Researcher: A phenylalanine sits midway along a hydrophobic strand of our target, prephenate dehydratase from Pseudomonadota, facing an 88-residue minibinder.

The target sequence is: MVLAKRNNSDEIKTVATHPAPQSLVAHQYDKIFANSNADAAVLCKAERADACITTLVAAKRYELNIVKKFGQVPMAFLLHSLKSAHHEAI

The starting binder is: VPPREIIIAIAPDGGADAEEWTVTYIDSDGRSLVVRMPRRDAERVYREALRGSRDYDVEAPVVVDIDVFEEALLNAPDQAAAIRRLAA

Modeller: That is target F77. The binder's first and fourth strands flank its strand, forming backbone hydrogen bonds along target M75 to L82. Every structure here, and every verdict on whether binding rises, falls or holds, is computed rather than measured.

Researcher: With the starting binder as the baseline, what do I26W, E59H and V62I do?

Modeller: Binder I26 has no steady contact, E59 bonds to target L79 and S81, and V62 pairs with target F77. The mutant is predicted to be neutral, so the baseline stays. Backbone pairing survives, which may explain why losing the S81 bond is tolerated.

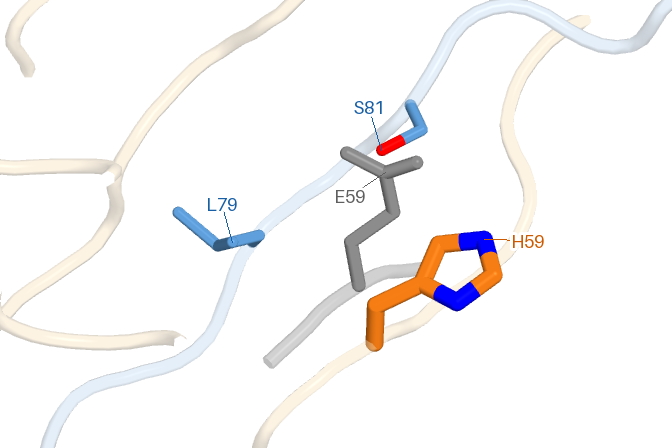
E59H is shown beside target L79 and S81, with the old side chain gray, the new one orange and target residues blue. Throughout, dashed lines are the polar contacts of just the one model drawn; a bond that most other predictions lack is treated as absent in the text.

Researcher: And A60E, I66R and I83L?

Modeller: Binder A60 touches target L79, I66 lies against target M1 and M75, and I83 covers target F77 and L79. This ranks worse, with no reliable placement. Arginine's charge may suit those methionines poorly.

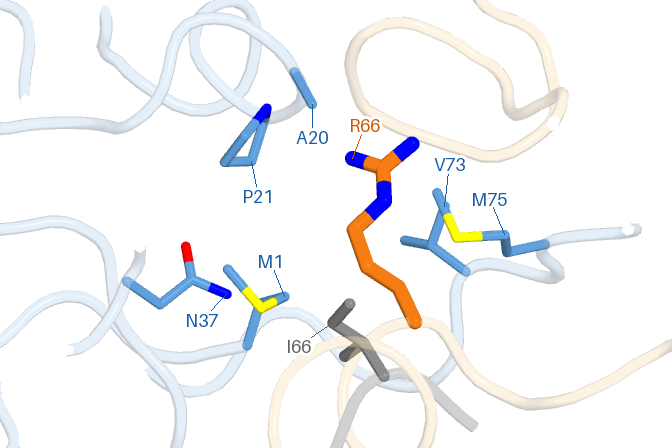
I66R is shown near target M1, V73 and M75.

Researcher: What about I6L, D13F and A60E?

Modeller: Binder I6 pairs with target H80, loop residue D13 grazes target A20 and S23, and A60 touches target L79. The set is predicted to be harmless and is not kept. F13 reaches target A20, P21, V73 and M75, perhaps offset by packing lost at binder positions 8, 10 and 60.

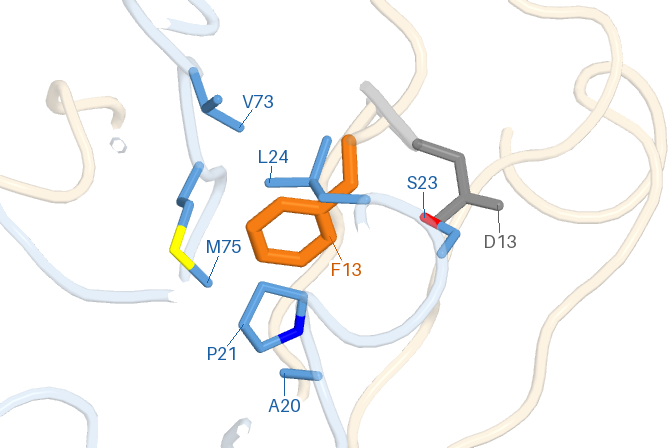
D13F appears with target A20, P21, V73 and M75.

Researcher: How do V58E, E71V and R84V fare?

Modeller: Binder V58 skims target L78 to H80, E71 skims target V57, and R84 rests on target L79. They are predicted to destabilize the complex. The pose is uncertain, leaving the cause unclear.

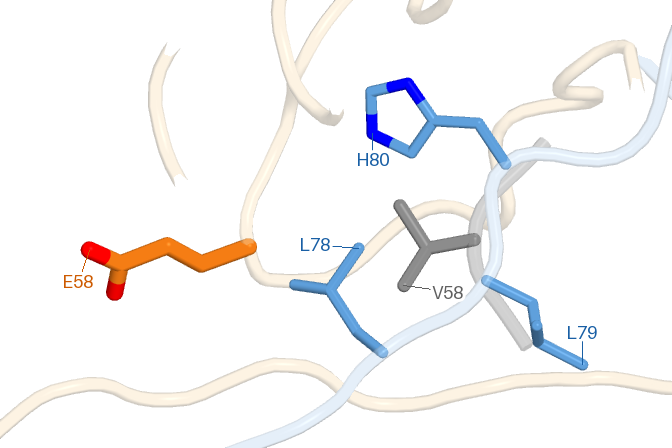
V58E is laid onto the baseline pose beside target L78, L79 and H80.

Researcher: And I10L, A49Y and D55N?

Modeller: Binder I10 pairs with target A76, A49 meets target L78 and H80, and D55 pairs with target K83. The mutant is predicted to be harmful and cannot be placed reliably. Tyrosine may be too bulky for the loop at 49.

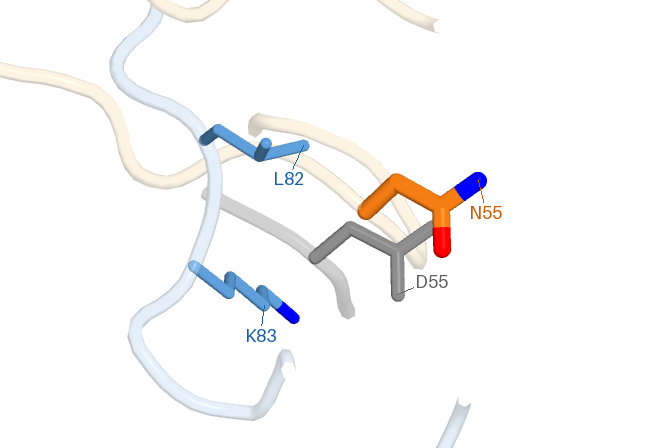
D55N is shown beside target L82 and K83.

Researcher: What of V58Y, V64F and D67L?

Modeller: Binder V58 skims the target strand, V64 pairs with target M75, and D67 touches target T55. These rank worse, without a dependable pose. Aromatic rings might crowd the fourth strand's pairing.

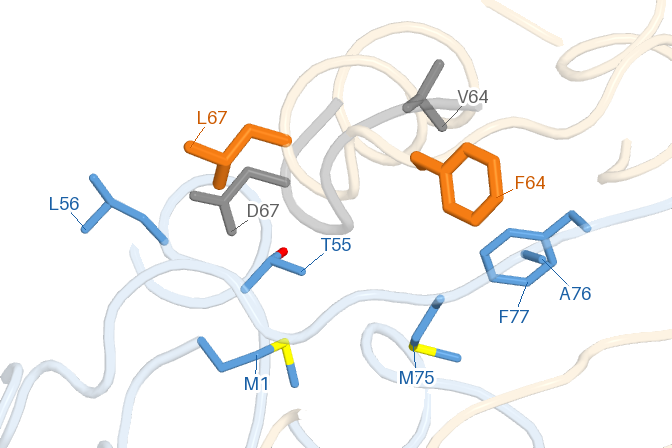
V64F and D67L appear near target T55, M75 and F77.

Researcher: What about D13Y, D55L and P61L?

Modeller: Binder D13 grazes target A20 and S23, D55 pairs with target K83, and P61 brushes target F77 and L78. Together they are predicted to be helpful and become the baseline. Y13 covers target A20, P21 and V73, L55 keeps its pairing, and L61 settles against target L78. Binder A60 gains a backbone bond to target L79, although some first-strand packing goes. Removing proline plausibly regularizes the fourth strand, while the ring suits a nonpolar patch.

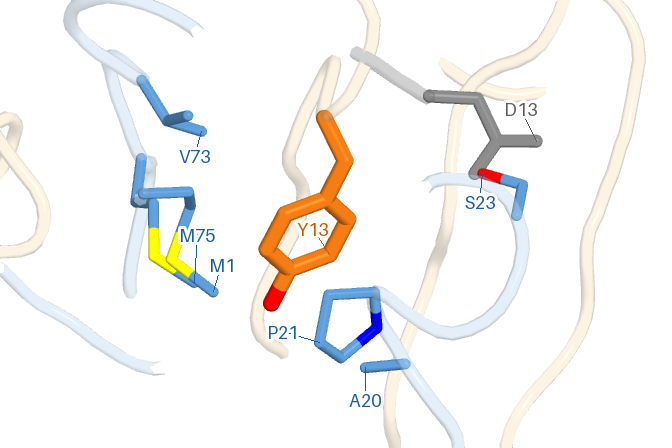
D13Y is shown with target A20, P21 and V73.

Researcher: And A49G, D57E and F69W?

Modeller: Binder A49 meets target L78 and H80, D57 meets target S81 and K83, and F69, in the second helix, touches target F77. This mutant is predicted to stabilize the complex greatly and becomes the baseline. W69 spans both target M75 and F77, E57 keeps the same partners, and G49 makes little contact as binder L50 takes over the H80 bond. The larger ring may fill hydrophobic space better, though its share is not isolated.

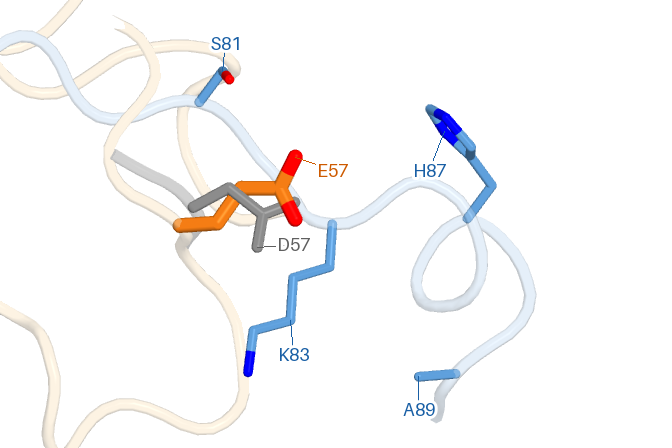
D57E appears beside target S81 and K83.

Researcher: How about R4Q, I10A and R36I?

Modeller: Binder R4 and I10 pair with target L82 and A76, and R36 grazes target S23. The result ranks far worse. Both pairings persist and only the faint S23 contact goes, so the contacts explain little.

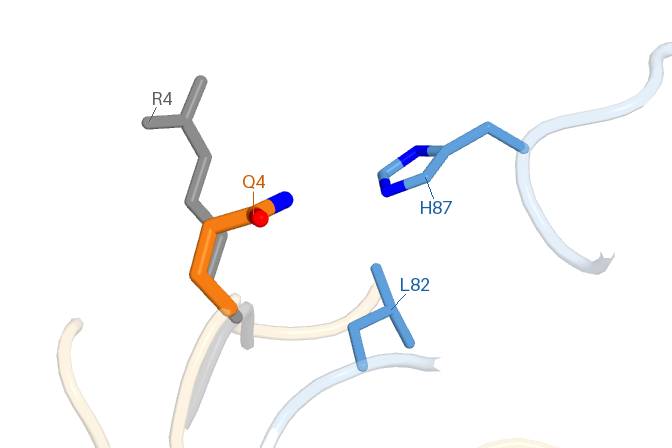
R4Q is shown near target L82 and H87.

Researcher: What do E5D, E57A and E71W do?

Modeller: Binder E5 touches target L79, E57 meets target S81 and K83, and E71 skims target V57. They are predicted to be strongly deleterious. D5 and A57 keep their partners, but W71 finds none, and binder D67 and E70 lose target L56 and V57 respectively. The second helix may be displaced.

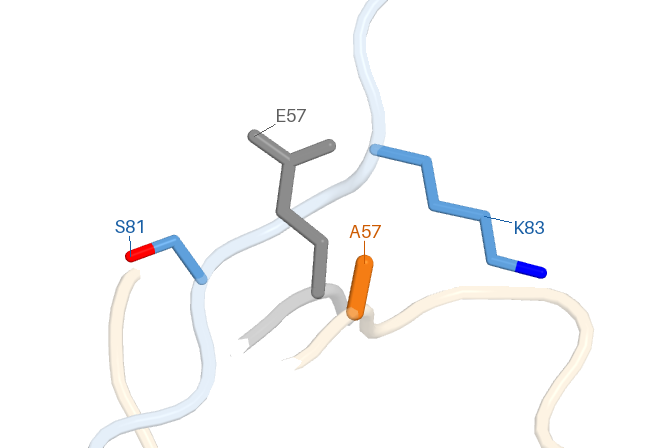
E57A appears with target S81 and K83.

Researcher: And I8V, Y13F and W69F?

Modeller: Binder I8 meets target L78 and H80, Y13 now covers target M1, A20, P21, L24 and V73, and W69 spans target M75 and F77. The mutant ranks far worse. V8 keeps its contacts, but F13 loses L24, F69 loses M75, and binder E70 loses its bond to target N37. The smaller aromatics probably fill the site less well.

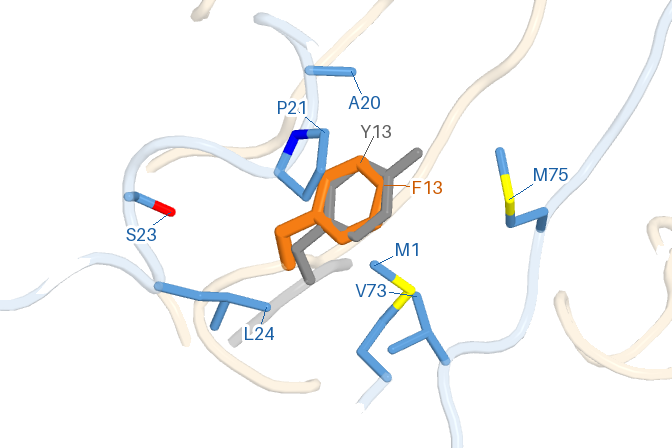
Y13F is shown among target M1, A20, P21, L24 and V73.

Researcher: What about I10Q, Y13W and S53W?

Modeller: Binder I10 pairs with target A76, Y13 covers its nonpolar patch, and the S53 backbone bonds to target K83. These are predicted to be very harmful, and no trustworthy pose emerges. Either tryptophan might crowd its loop, or glutamine might unsettle the first strand.

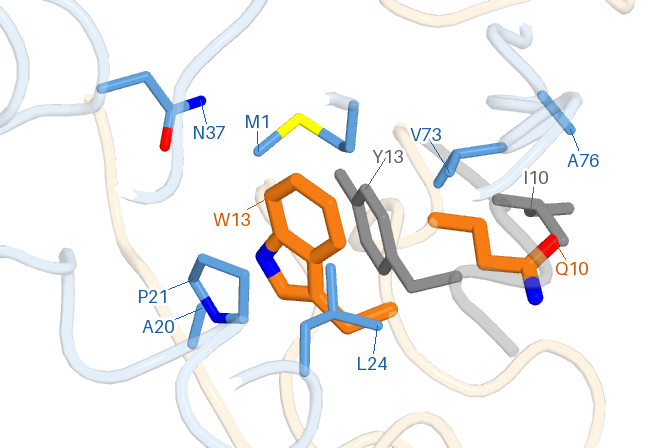
Y13W and I10Q appear near target A20, P21, V73 and A76.

Researcher: How do A16Y, Y46T and E70Q fare?

Modeller: Binder A16 has no steady partner, Y46 touches target A76, and E70 bonds to target N37 while touching T55 and V57. The set is predicted to destabilize the complex severely. Y16 finds no partner, T46 only grazes the target, and Q70 keeps the N37 bond. Binder Y13 loses target M1 and A20, suggesting a wider shift.

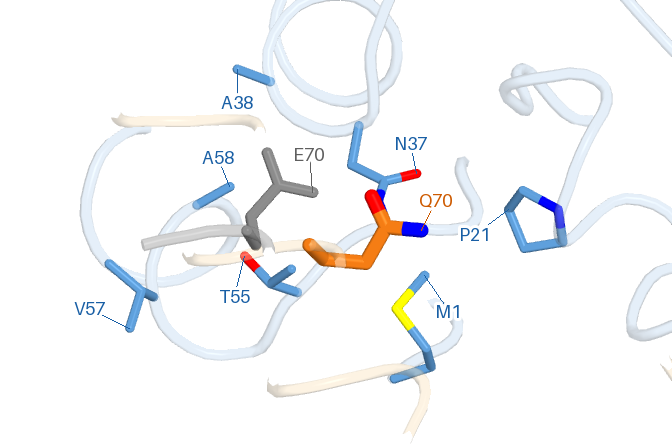
E70Q is shown with target M1, N37, T55 and V57.

Researcher: And A9P, L55Y and A60L?

Modeller: Binder A9 lies against target F77, while L55 pairs with target K83 and touches H86, and binder A60 pairs with target L79. This ranks far worse, with no reliable pose. Proline, lacking an amide hydrogen, probably disrupts the first strand, though the other changes may contribute.

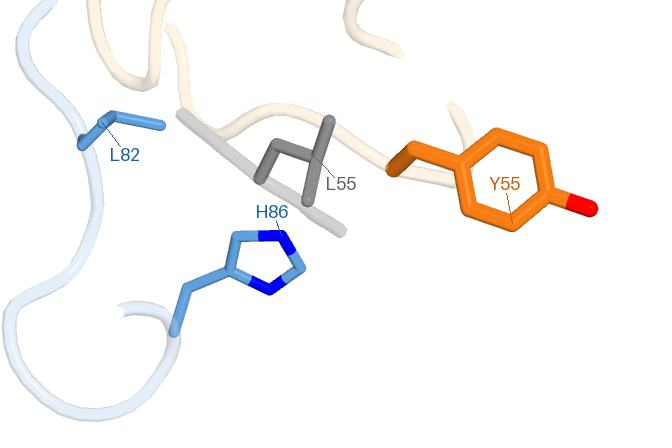
L55Y is laid onto the baseline pose near target L82 and H86.

Researcher: What of R4D, A16V and E57T?

Modeller: Binder R4 pairs with target L82, A16 lacks a partner, and E57 meets target S81 and K83. The mutant is predicted to be neutral, and the baseline stands. D4 and T57 keep those contacts, and V16 adds target P74. Positions 4 and 57 seem to work largely through their backbones.

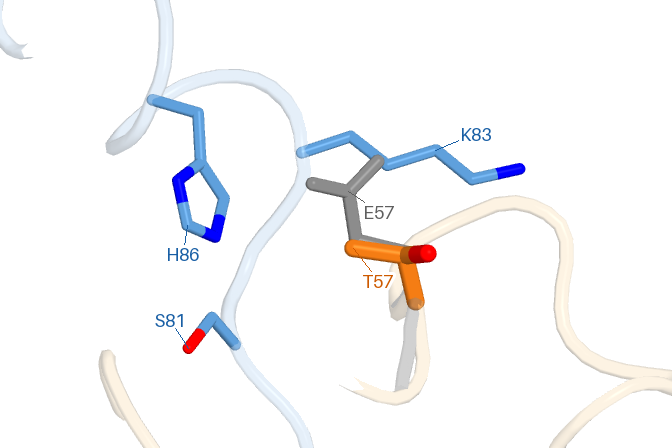
E57T appears beside target S81, K83 and H86.

Researcher: What about Y46M, D65M and D67M?

Modeller: Binder Y46 touches target A76, while D65 and D67 bond to the backbone of target V73 and L56. These changes are predicted to be highly deleterious, and the pose is unresolved. Methionine side chains cannot replace the aspartates' hydrogen bonds, which is one possible cause.

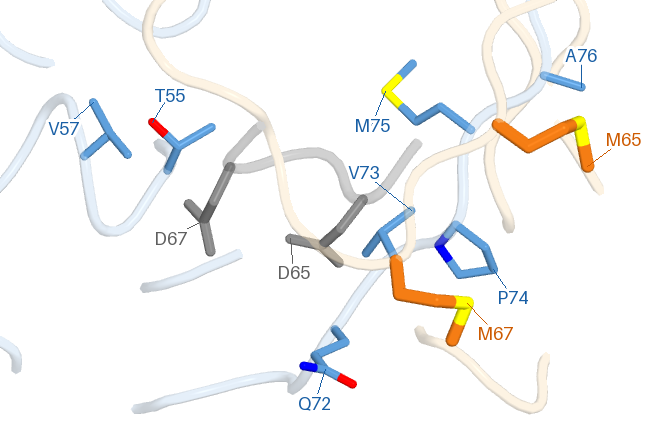
D67M and D65M are laid onto the baseline pose near target T55, V57, Q72 and V73.

Researcher: And E5S, L55D and D65V?

Modeller: Binder E5 touches target L79, L55 meets target K83 and H86, and D65 meets target Q72 and V73. The mutant ranks far worse. S5 makes only faint contact, D55 loses H86, and V65 loses the V73 bond. The first strand also sheds contacts, so several losses may add up.

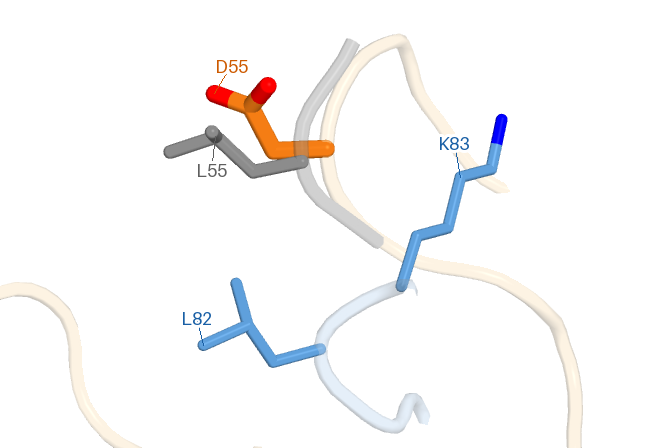
L55D is shown near target L82 and K83, with the old binder laid onto the new pose.

Researcher: How about T22R, V34P and E70M?

Modeller: Binder T22 touches target A20, V34 touches target P19 and A20, and E70 bonds to target N37. They are predicted to be very harmful. R22 shifts to target Q22 and S23, P34 loses contact, and M70 moves to target A20 and P21, while binder Y13 loses target M1 and A20. Proline may distort the third strand, and losing the polar anchor may let the helix slip.

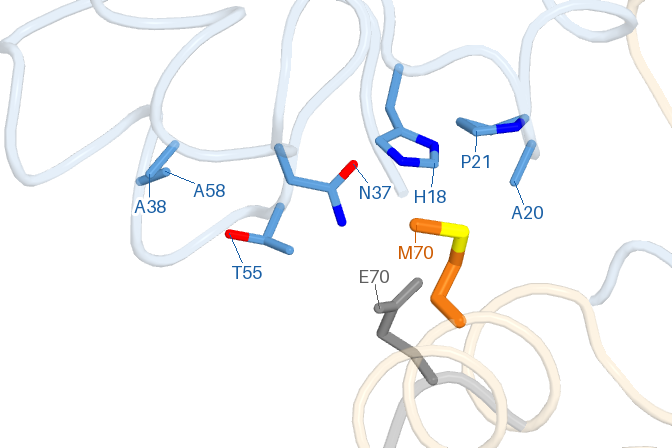
E70M appears with target A20, P21, N37 and T55.

Researcher: Which design comes out best overall?

Modeller: The one carrying D13Y, A49G, D55L, D57E, P61L and F69W, which ranks far better than the start and has a confidently predicted interface.

Its sequence is: VPPREIIIAIAPYGGADAEEWTVTYIDSDGRSLVVRMPRRDAERVYREGLRGSRLYEVEALVVVDIDVWEEALLNAPDQAAAIRRLAA

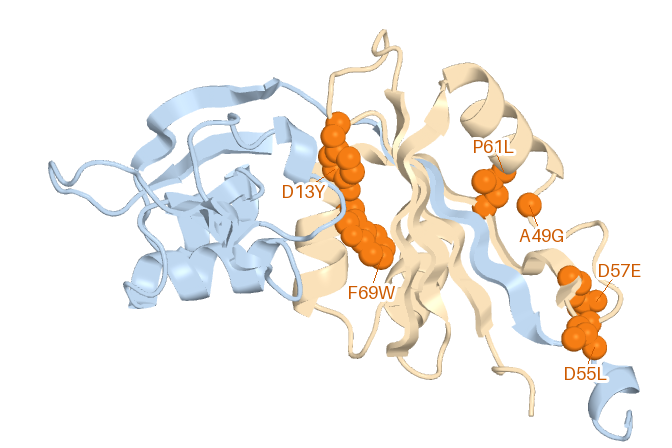
The whole final complex shows the target in pale blue and the binder in pale orange, with side chains that differ from the start as orange spheres.

Researcher: What does this target want from a binder?

Modeller: The predictions favor backbone pairing on both edges of target V73 to K83, through binder positions 4 to 10 and 55 to 66. They favor hydrophobic cover over that strand: binder A9, V62 and I83 at target F77, I66 at target M75, tryptophan at 69 spanning both, and leucine at 61 against target L78. Around it, they favor tyrosine at binder 13 on the A20 and P21 patch, Y46 against target A76, and hydrogen-bond acceptors at binder 65, 67 and 70. Binder positions 4, 57 and 59 tolerate some other polar side chains.

The mutants that rank worse suggest avoiding proline in strands, charge at binder 66, replacing binder I10, and nonpolar substitutes for those acceptors. Because changes always come in groups, each single-position preference remains an inference.